Engineer: The target is a metazoan replication factor C C-terminal domain-containing protein, and the starting design is a 67-residue minibinder.

Target sequence: MIITEQSPKRYPFNDDQVVPDCEWEVFLCETAAMIITEQSPKRLLEVRGRYYELLTHCIPPDIILKRILNELVANCDGTLKAEVTQLAAQYQAQSQLSSKAIFHLEAFTAKFMRIYKQFLEEGLESMGF

Starting binder: PSPAELERERALQELLRELELDFVALAAERRAGRSRRGRSPEALERRAERRARTERALEAYRAAGRR

How does the binder sit?

Analyst: Its two helices lie against a mostly helical surface. On the first, Leu12 and Leu16 meet the target's Pro41 to Arg48 stretch, Phe23 nestles by the target's Met113, Arg114 and Lys117, and Arg30 pairs with its Glu121. The second helix runs along the target's Phe103, Ala107, Lys111 and Arg114. All structures and binding effects here are computed estimates, with no experiment behind them.

Engineer: What does Arg51→Val do on the binder's second helix?

Analyst: Arg51 hydrogen-bonds to the target's Gln118 and presses against its Arg114, which is also positive. The modelled interface improves, and this mutant becomes the current lead. Valine only grazes Arg114, so relief from charge repulsion probably outweighs the lost hydrogen bond.

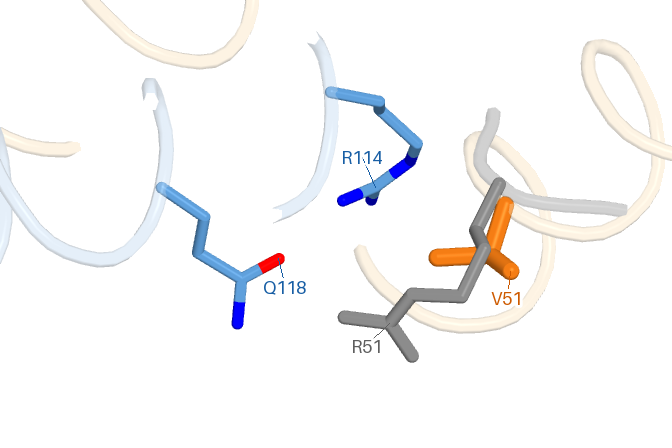
Arg51→Val beside the target's Arg114 and Gln118, with the old side chain gray, the new one orange and target residues blue. Dashes in these pictures mark polar contacts in a single prediction; the text counts only contacts that most of the models share.

Engineer: And Arg66→Gly, near the binder's C-terminus?

Analyst: Arg66 only brushes the target's Ser98. Against the current lead, the modelled interface deteriorates, so arginine stays. The mutant has no reliable pose. So faint a contact hardly explains that, though glycine may fray the helix end.

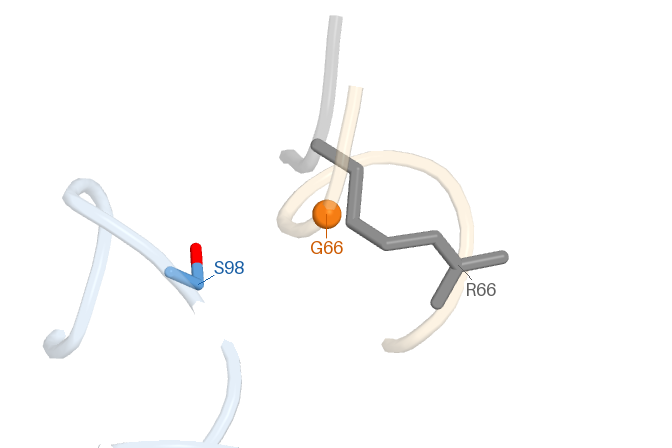
Arg66→Gly near the target's Ser98.

Engineer: What about Leu26→Gly in the first helix?

Analyst: Leu26 rests against the target's Lys117 and Gln118. Here the modelled interface deteriorates sharply, and the mutation is dropped. No dependable placement emerges for the binder. Glycine removes the nonpolar cover over those long side chains and tends to weaken a helix, and either effect could contribute.

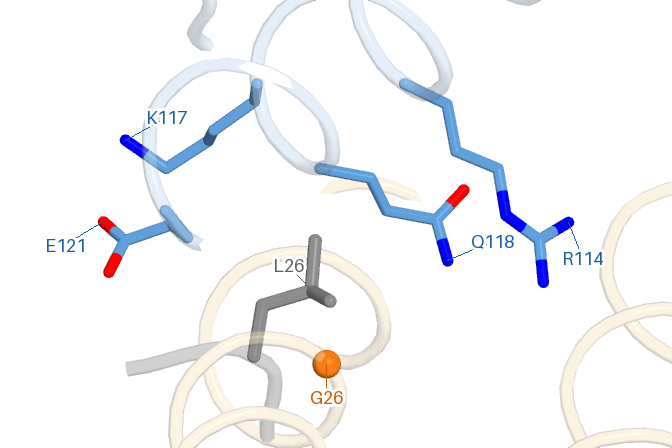
Leu26→Gly with the target's Arg114, Lys117, Gln118 and Glu121.

Engineer: How does Leu12→Tyr/Thr54→Val fare, with a mutation on each helix?

Analyst: Leu12 lies against the target's Arg48, and Thr54 against its Arg114. With both replaced, the modelled interface improves, giving a new lead. Tyr12 spans the target's Leu45, Arg48 and Glu106, hydrogen-bonding to the last, while Val54 stays on Arg114. The binder's Leu15 and Glu20 gain contacts, while its Leu16 and Asp22 lose some. The ring's wider coverage and valine's nonpolar surface may each help, but their shares are unknown.

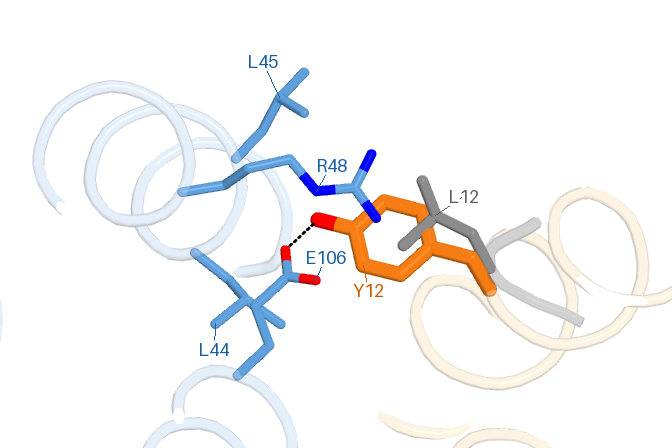
Leu12→Tyr among the target's Leu44, Leu45, Arg48 and Glu106.

Engineer: What happens when Arg62→Glu reverses a charge on the second helix?

Analyst: Arg62 contacts the target's Tyr91 and Ala107 and hydrogen-bonds to its Gln94. The result is an improved modelled interface, and Glu62 joins the lead. It keeps both packing partners and now hydrogen-bonds to Tyr91, although the binder's Leu15 slips off the target's Ala110. A carboxylate is a good acceptor for a tyrosine hydroxyl, and may also suit a target helix bearing several lysines.

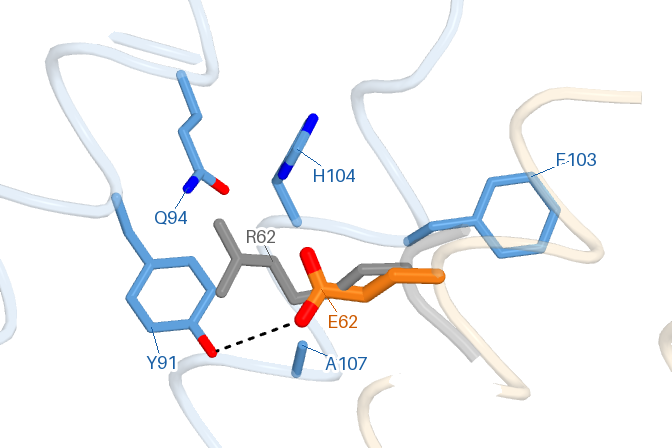
Arg62→Glu with the target's Tyr91, Gln94, His104 and Ala107.

Engineer: How about Glu9→Tyr/Leu19→Met, both in the first helix?

Analyst: Glu9 forms a salt bridge with the target's Arg48, while Leu19 lightly touches its Pro41, Leu44 and Ala110. The modelled interface deteriorates badly, so neither mutation is kept. Tyr9 finds no stable partner, Met19 settles against the target's Leu44, Ala110 and Met113, and the binder's Leu26 loses the target's Lys117. The missing salt bridge is a plausible cause, though this mutant alone cannot establish it.

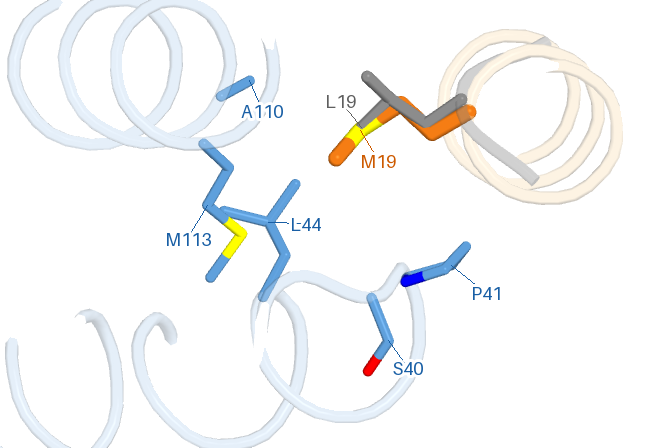
Leu19→Met near the target's Pro41, Leu44, Ala110 and Met113.

Engineer: What comes of Ser35→Gly/Leu58→Ala?

Analyst: Ser35, in the binder's loop, has no lasting contact with the target. Leu58, on the second helix, sits against the target's Ala107 and Lys111. This pair improves the modelled interface and is carried forward. Gly35 remains free of the target, and Ala58 keeps both partners. The binder's Leu15 and Leu19 now pack against the target's Ala110, and Leu19 also against its Arg114. A smaller residue at 58 may let the helices settle closer, though the loop change could contribute too.

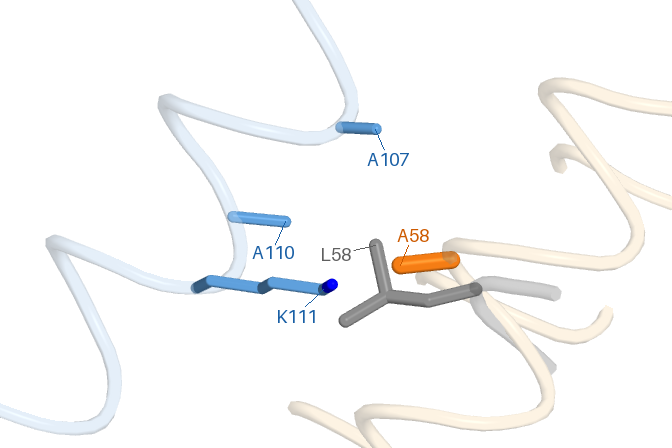
Leu58→Ala facing the target's Ala107, Ala110 and Lys111.

Engineer: What is predicted for Tyr61→Arg on the second helix?

Analyst: Tyr61 lies against the target's Phe103 and Glu106 and hydrogen-bonds to its Arg48 and Glu106. A large deterioration of the modelled interface follows, and the current lead stands. The mutant's position on the target is uncertain. Arginine probably makes a poor substitute for the ring against Phe103, and would bring positive charge near Arg48.

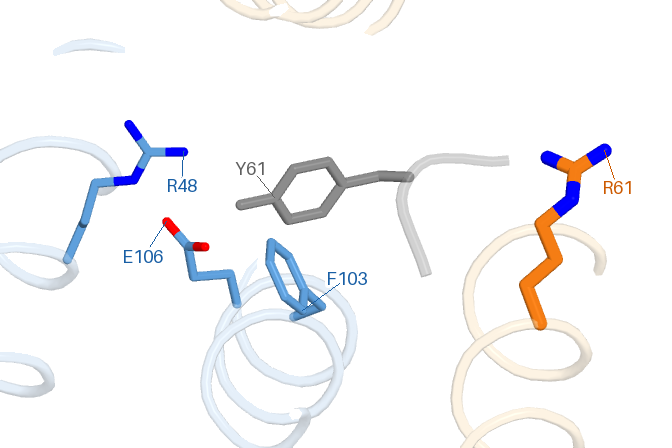
Tyr61→Arg, overlaid on the earlier design's pose, with the target's Arg48, Phe103 and Glu106.

Engineer: And Tyr61→Phe at the same position?

Analyst: This removes just the hydroxyl that bonds to the target's Arg48 and Glu106. The modelled interface is essentially unchanged, and the lead retains tyrosine. Phe61 still lies against the target's Phe103 and Glu106, though the binder's Ala58 loses the target's Ala107. Taken with the arginine mutant, this suggests the ring matters more than the hydrogen bonds.

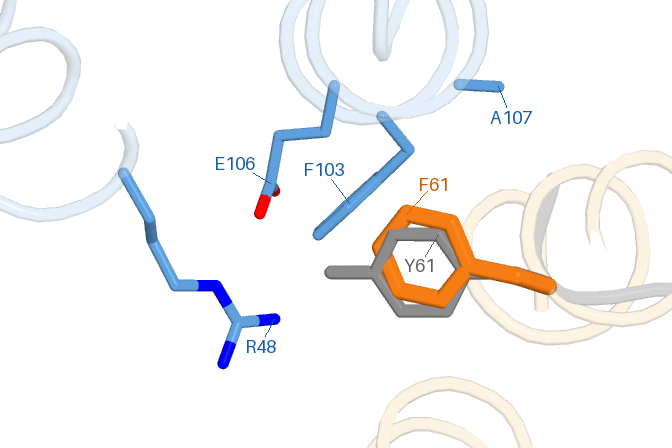
Tyr61→Phe with the target's Arg48, Phe103, Glu106 and Ala107.

Engineer: What does Gly33→Tyr do in the binder's loop?

Analyst: Gly33 makes only glancing contact with the target's Glu125. The modelled interface holds steady, so the lead is unaltered. Tyrosine merely skims the same residue, apparently finding no surface to bury its ring against.

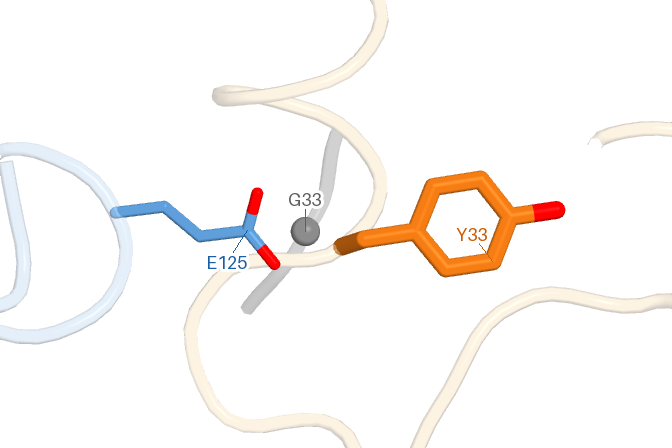
Gly33→Tyr near the target's Glu125.

Engineer: What about Leu19→Met on its own?

Analyst: In the current lead, Leu19 contacts the target's Ala110 and Arg114. There is no real change in the modelled interface, and leucine stays. Methionine trades Arg114 for the target's Leu44 and Met113 while keeping Ala110, so either nonpolar chain seems to fit. That points to Glu9→Tyr as the trouble in the earlier pair, although the lead has changed since then.

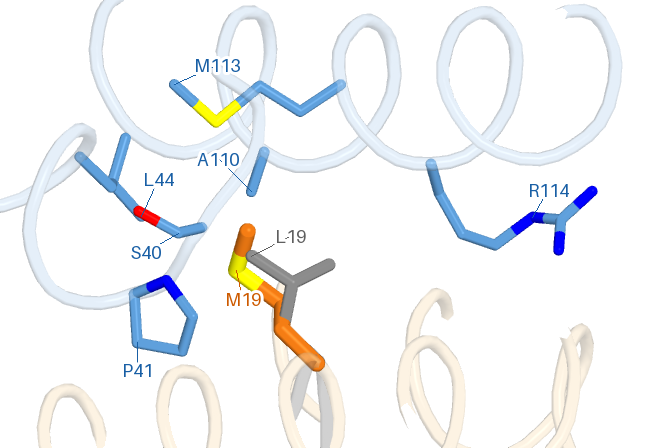
Leu19→Met with the target's Leu44, Ala110, Met113 and Arg114.

Engineer: How does Ala58→Phe/Glu62→Asp turn out?

Analyst: Ala58 faces the target's Ala107 and Lys111. Glu62 now hydrogen-bonds to the target's Tyr91 and His104 and also touches its Ala107. The modelled interface deteriorates steeply, and both mutations are discarded. Phe58 meets the target's Ala110 and Lys111, while the shorter Asp62 loses the hydrogen bonds and only brushes Tyr91 and Phe103. Despite some gains elsewhere, the binder's Leu15 and Leu19 leave Ala110, and its Asp22 leaves the target's Arg114. Extra bulk, shorter reach or both could be responsible.

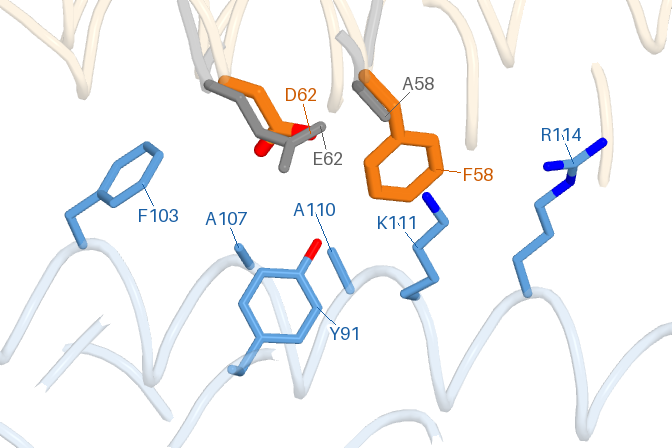
Ala58→Phe/Glu62→Asp, with the old binder overlaid on the new pose, near the target's Tyr91, Phe103, Ala107, Ala110 and Lys111.

Engineer: And Glu29→Gln/Ala58→Lys?

Analyst: Glu29, on the first helix, just grazes the target's Glu125, and Ala58 again starts against its Ala107 and Lys111. Together they make the modelled interface deteriorate severely, and neither is adopted. No trustworthy pose is found. A long, positive lysine crowded beside Lys111 is the likelier cause, but the two mutations are not separated.

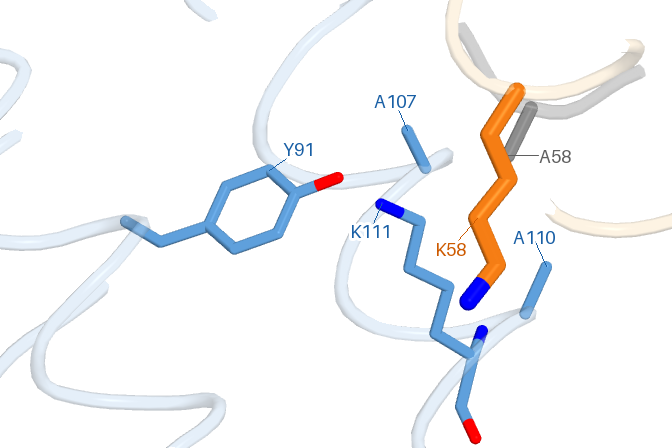
Ala58→Lys, overlaid on the earlier design's pose, with the target's Tyr91, Ala107, Ala110 and Lys111.

Engineer: What follows from Phe23→Glu/Arg30→Ala in the first helix?

Analyst: Phe23 sits among the target's Gln39, Ser40, Met113, Arg114 and Lys117. Arg30 forms a salt bridge with the target's Glu121, lies along its Leu124, Glu125 and Phe129, and hydrogen-bonds to the Phe129 backbone. The modelled interface deteriorates greatly, leaving the current lead in place. Glu23 and Ala30 make only faint contacts, while the binder's Leu19 picks up the target's Pro41. Losing both an aromatic anchor and a charge pair probably explains it, in unknown proportions.

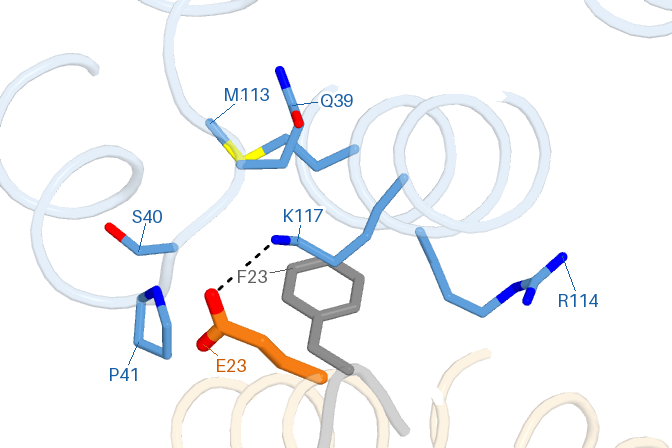
Phe23→Glu with the target's Gln39, Ser40, Met113, Arg114 and Lys117.

Engineer: What does Tyr12→Phe do?

Analyst: Tyr12 covers the target's Leu45, Arg48 and Glu106, with a hydrogen bond to Glu106. The modelled interface comes out about level, and tyrosine is retained. Phe12 keeps those neighbours and adds the target's Leu44, while the binder's Arg66 reaches the target's Lys100. As at position 61, the hydroxyl looks dispensable.

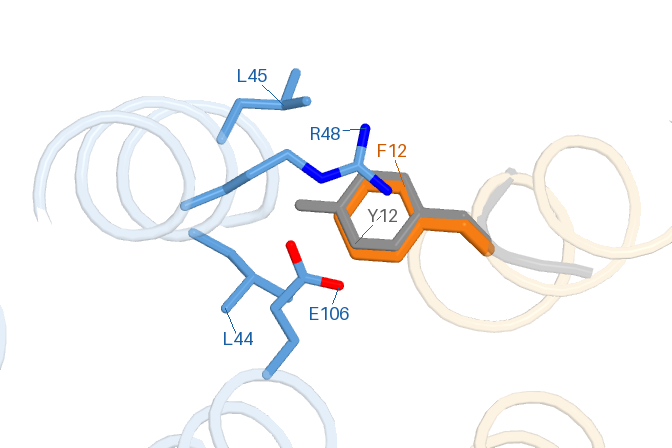
Tyr12→Phe among the target's Leu44, Leu45, Arg48 and Glu106.

Engineer: How about Arg66→His?

Analyst: In the current lead, Arg66 lightly touches the target's Lys100 and His104. The modelled interface neither improves nor deteriorates appreciably, so arginine remains. His66 packs against both and hydrogen-bonds to His104, yet those contacts bring no clear gain. Given the earlier glycine mutant, this position may mainly need a residue that sustains the helix.

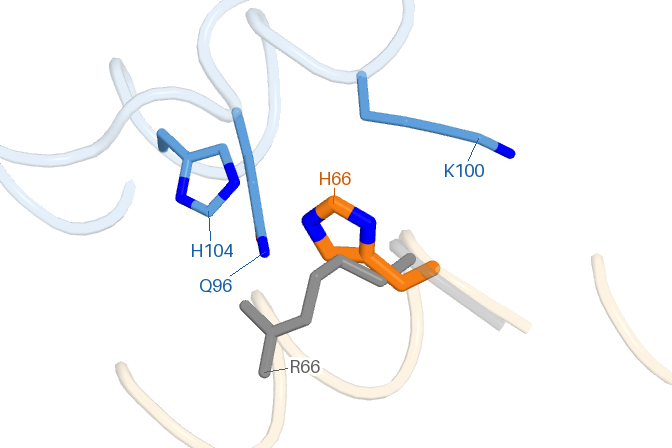
Arg66→His near the target's Gln96, Lys100 and His104.

Engineer: And the combination Tyr12→Phe/Glu62→Phe?

Analyst: Tyr12 hydrogen-bonds to the target's Glu106, and Glu62 to its Tyr91 and His104. With this pair the modelled interface deteriorates, and the lead keeps both residues. Phe12 sits as it does alone. Phe62 contacts the target's Gln94, Phe103 and His104 without hydrogen bonds, and the binder's Leu26 loses the target's Glu121. Because Tyr12→Phe alone is neutral, the cost probably comes from giving up glutamate's polar contacts.

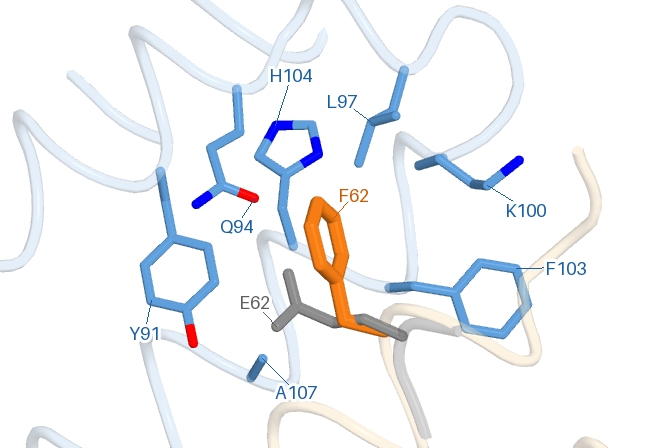
Glu62→Phe with the target's Tyr91, Gln94, Phe103, His104 and Ala107.

Engineer: What happens with Ala27→Tyr on the first helix?

Analyst: Ala27 is only just in contact with the target's Glu121. The modelled interface stays much the same, and the mutation is not taken up. Tyrosine touches Glu121 just as lightly, suggesting that its ring stays mostly exposed.

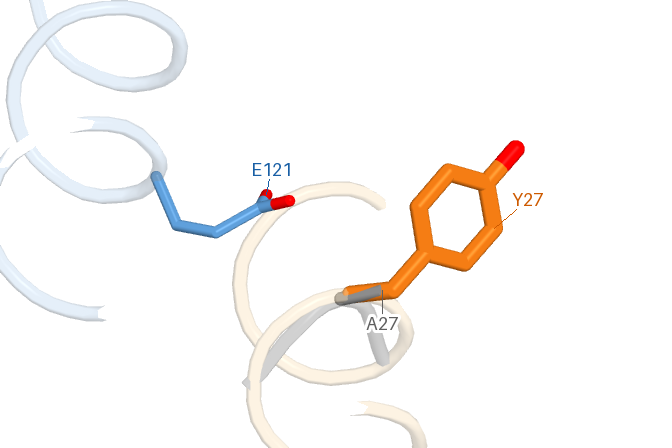
Ala27→Tyr near the target's Glu121.

Engineer: Which design is best overall?

Analyst: The one carrying Leu12→Tyr/Ser35→Gly/Arg51→Val/Thr54→Val/Leu58→Ala/Arg62→Glu. Its modelled interface is greatly improved over the start and is predicted with confidence.

Final binder: PSPAELERERAYQELLRELELDFVALAAERRAGRGRRGRSPEALERRAERVARVERAAEAYEAAGRR

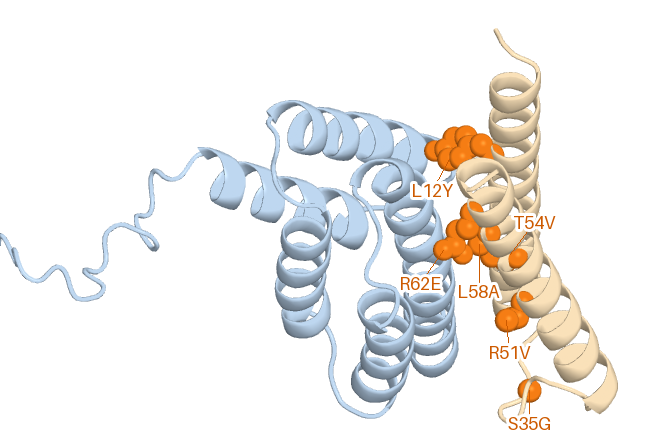
The whole final complex, with the target pale blue, the binder pale orange and side chains that differ from the start as orange spheres.

Engineer: What does this target want from a binder?

Analyst: The predictions favor a nonpolar core with well-matched polar groups around it. Binder position 61 wants an aromatic ring against the target's Phe103, and a ring also suits position 12, beside the target's Leu45 and Arg48. Tyrosine or phenylalanine serves at either. Leucine or methionine fits at 19, over the target's Ala110, and Leu26 should stay against the target's Lys117 and Gln118. Valine at 51 and 54 suits the target's Arg114, and a small residue at 58 suits its Ala107 and Lys111. The binder's Phe23 also looks worth keeping, though the evidence at 12, 23, 54 and 58 comes largely from paired mutations.

Among polar groups, the predictions favor the binder's Glu62 reaching the target's Tyr91 and His104 and, less certainly, Glu9 pairing with the target's Arg48 and Arg30 with its Glu121. They argue against positive charge at binder positions 51, 61 and 62, glycine at 26 or 66, and probably bulk or positive charge at 58. Large rings at the fringe, at 27 or 33, bring no predicted benefit.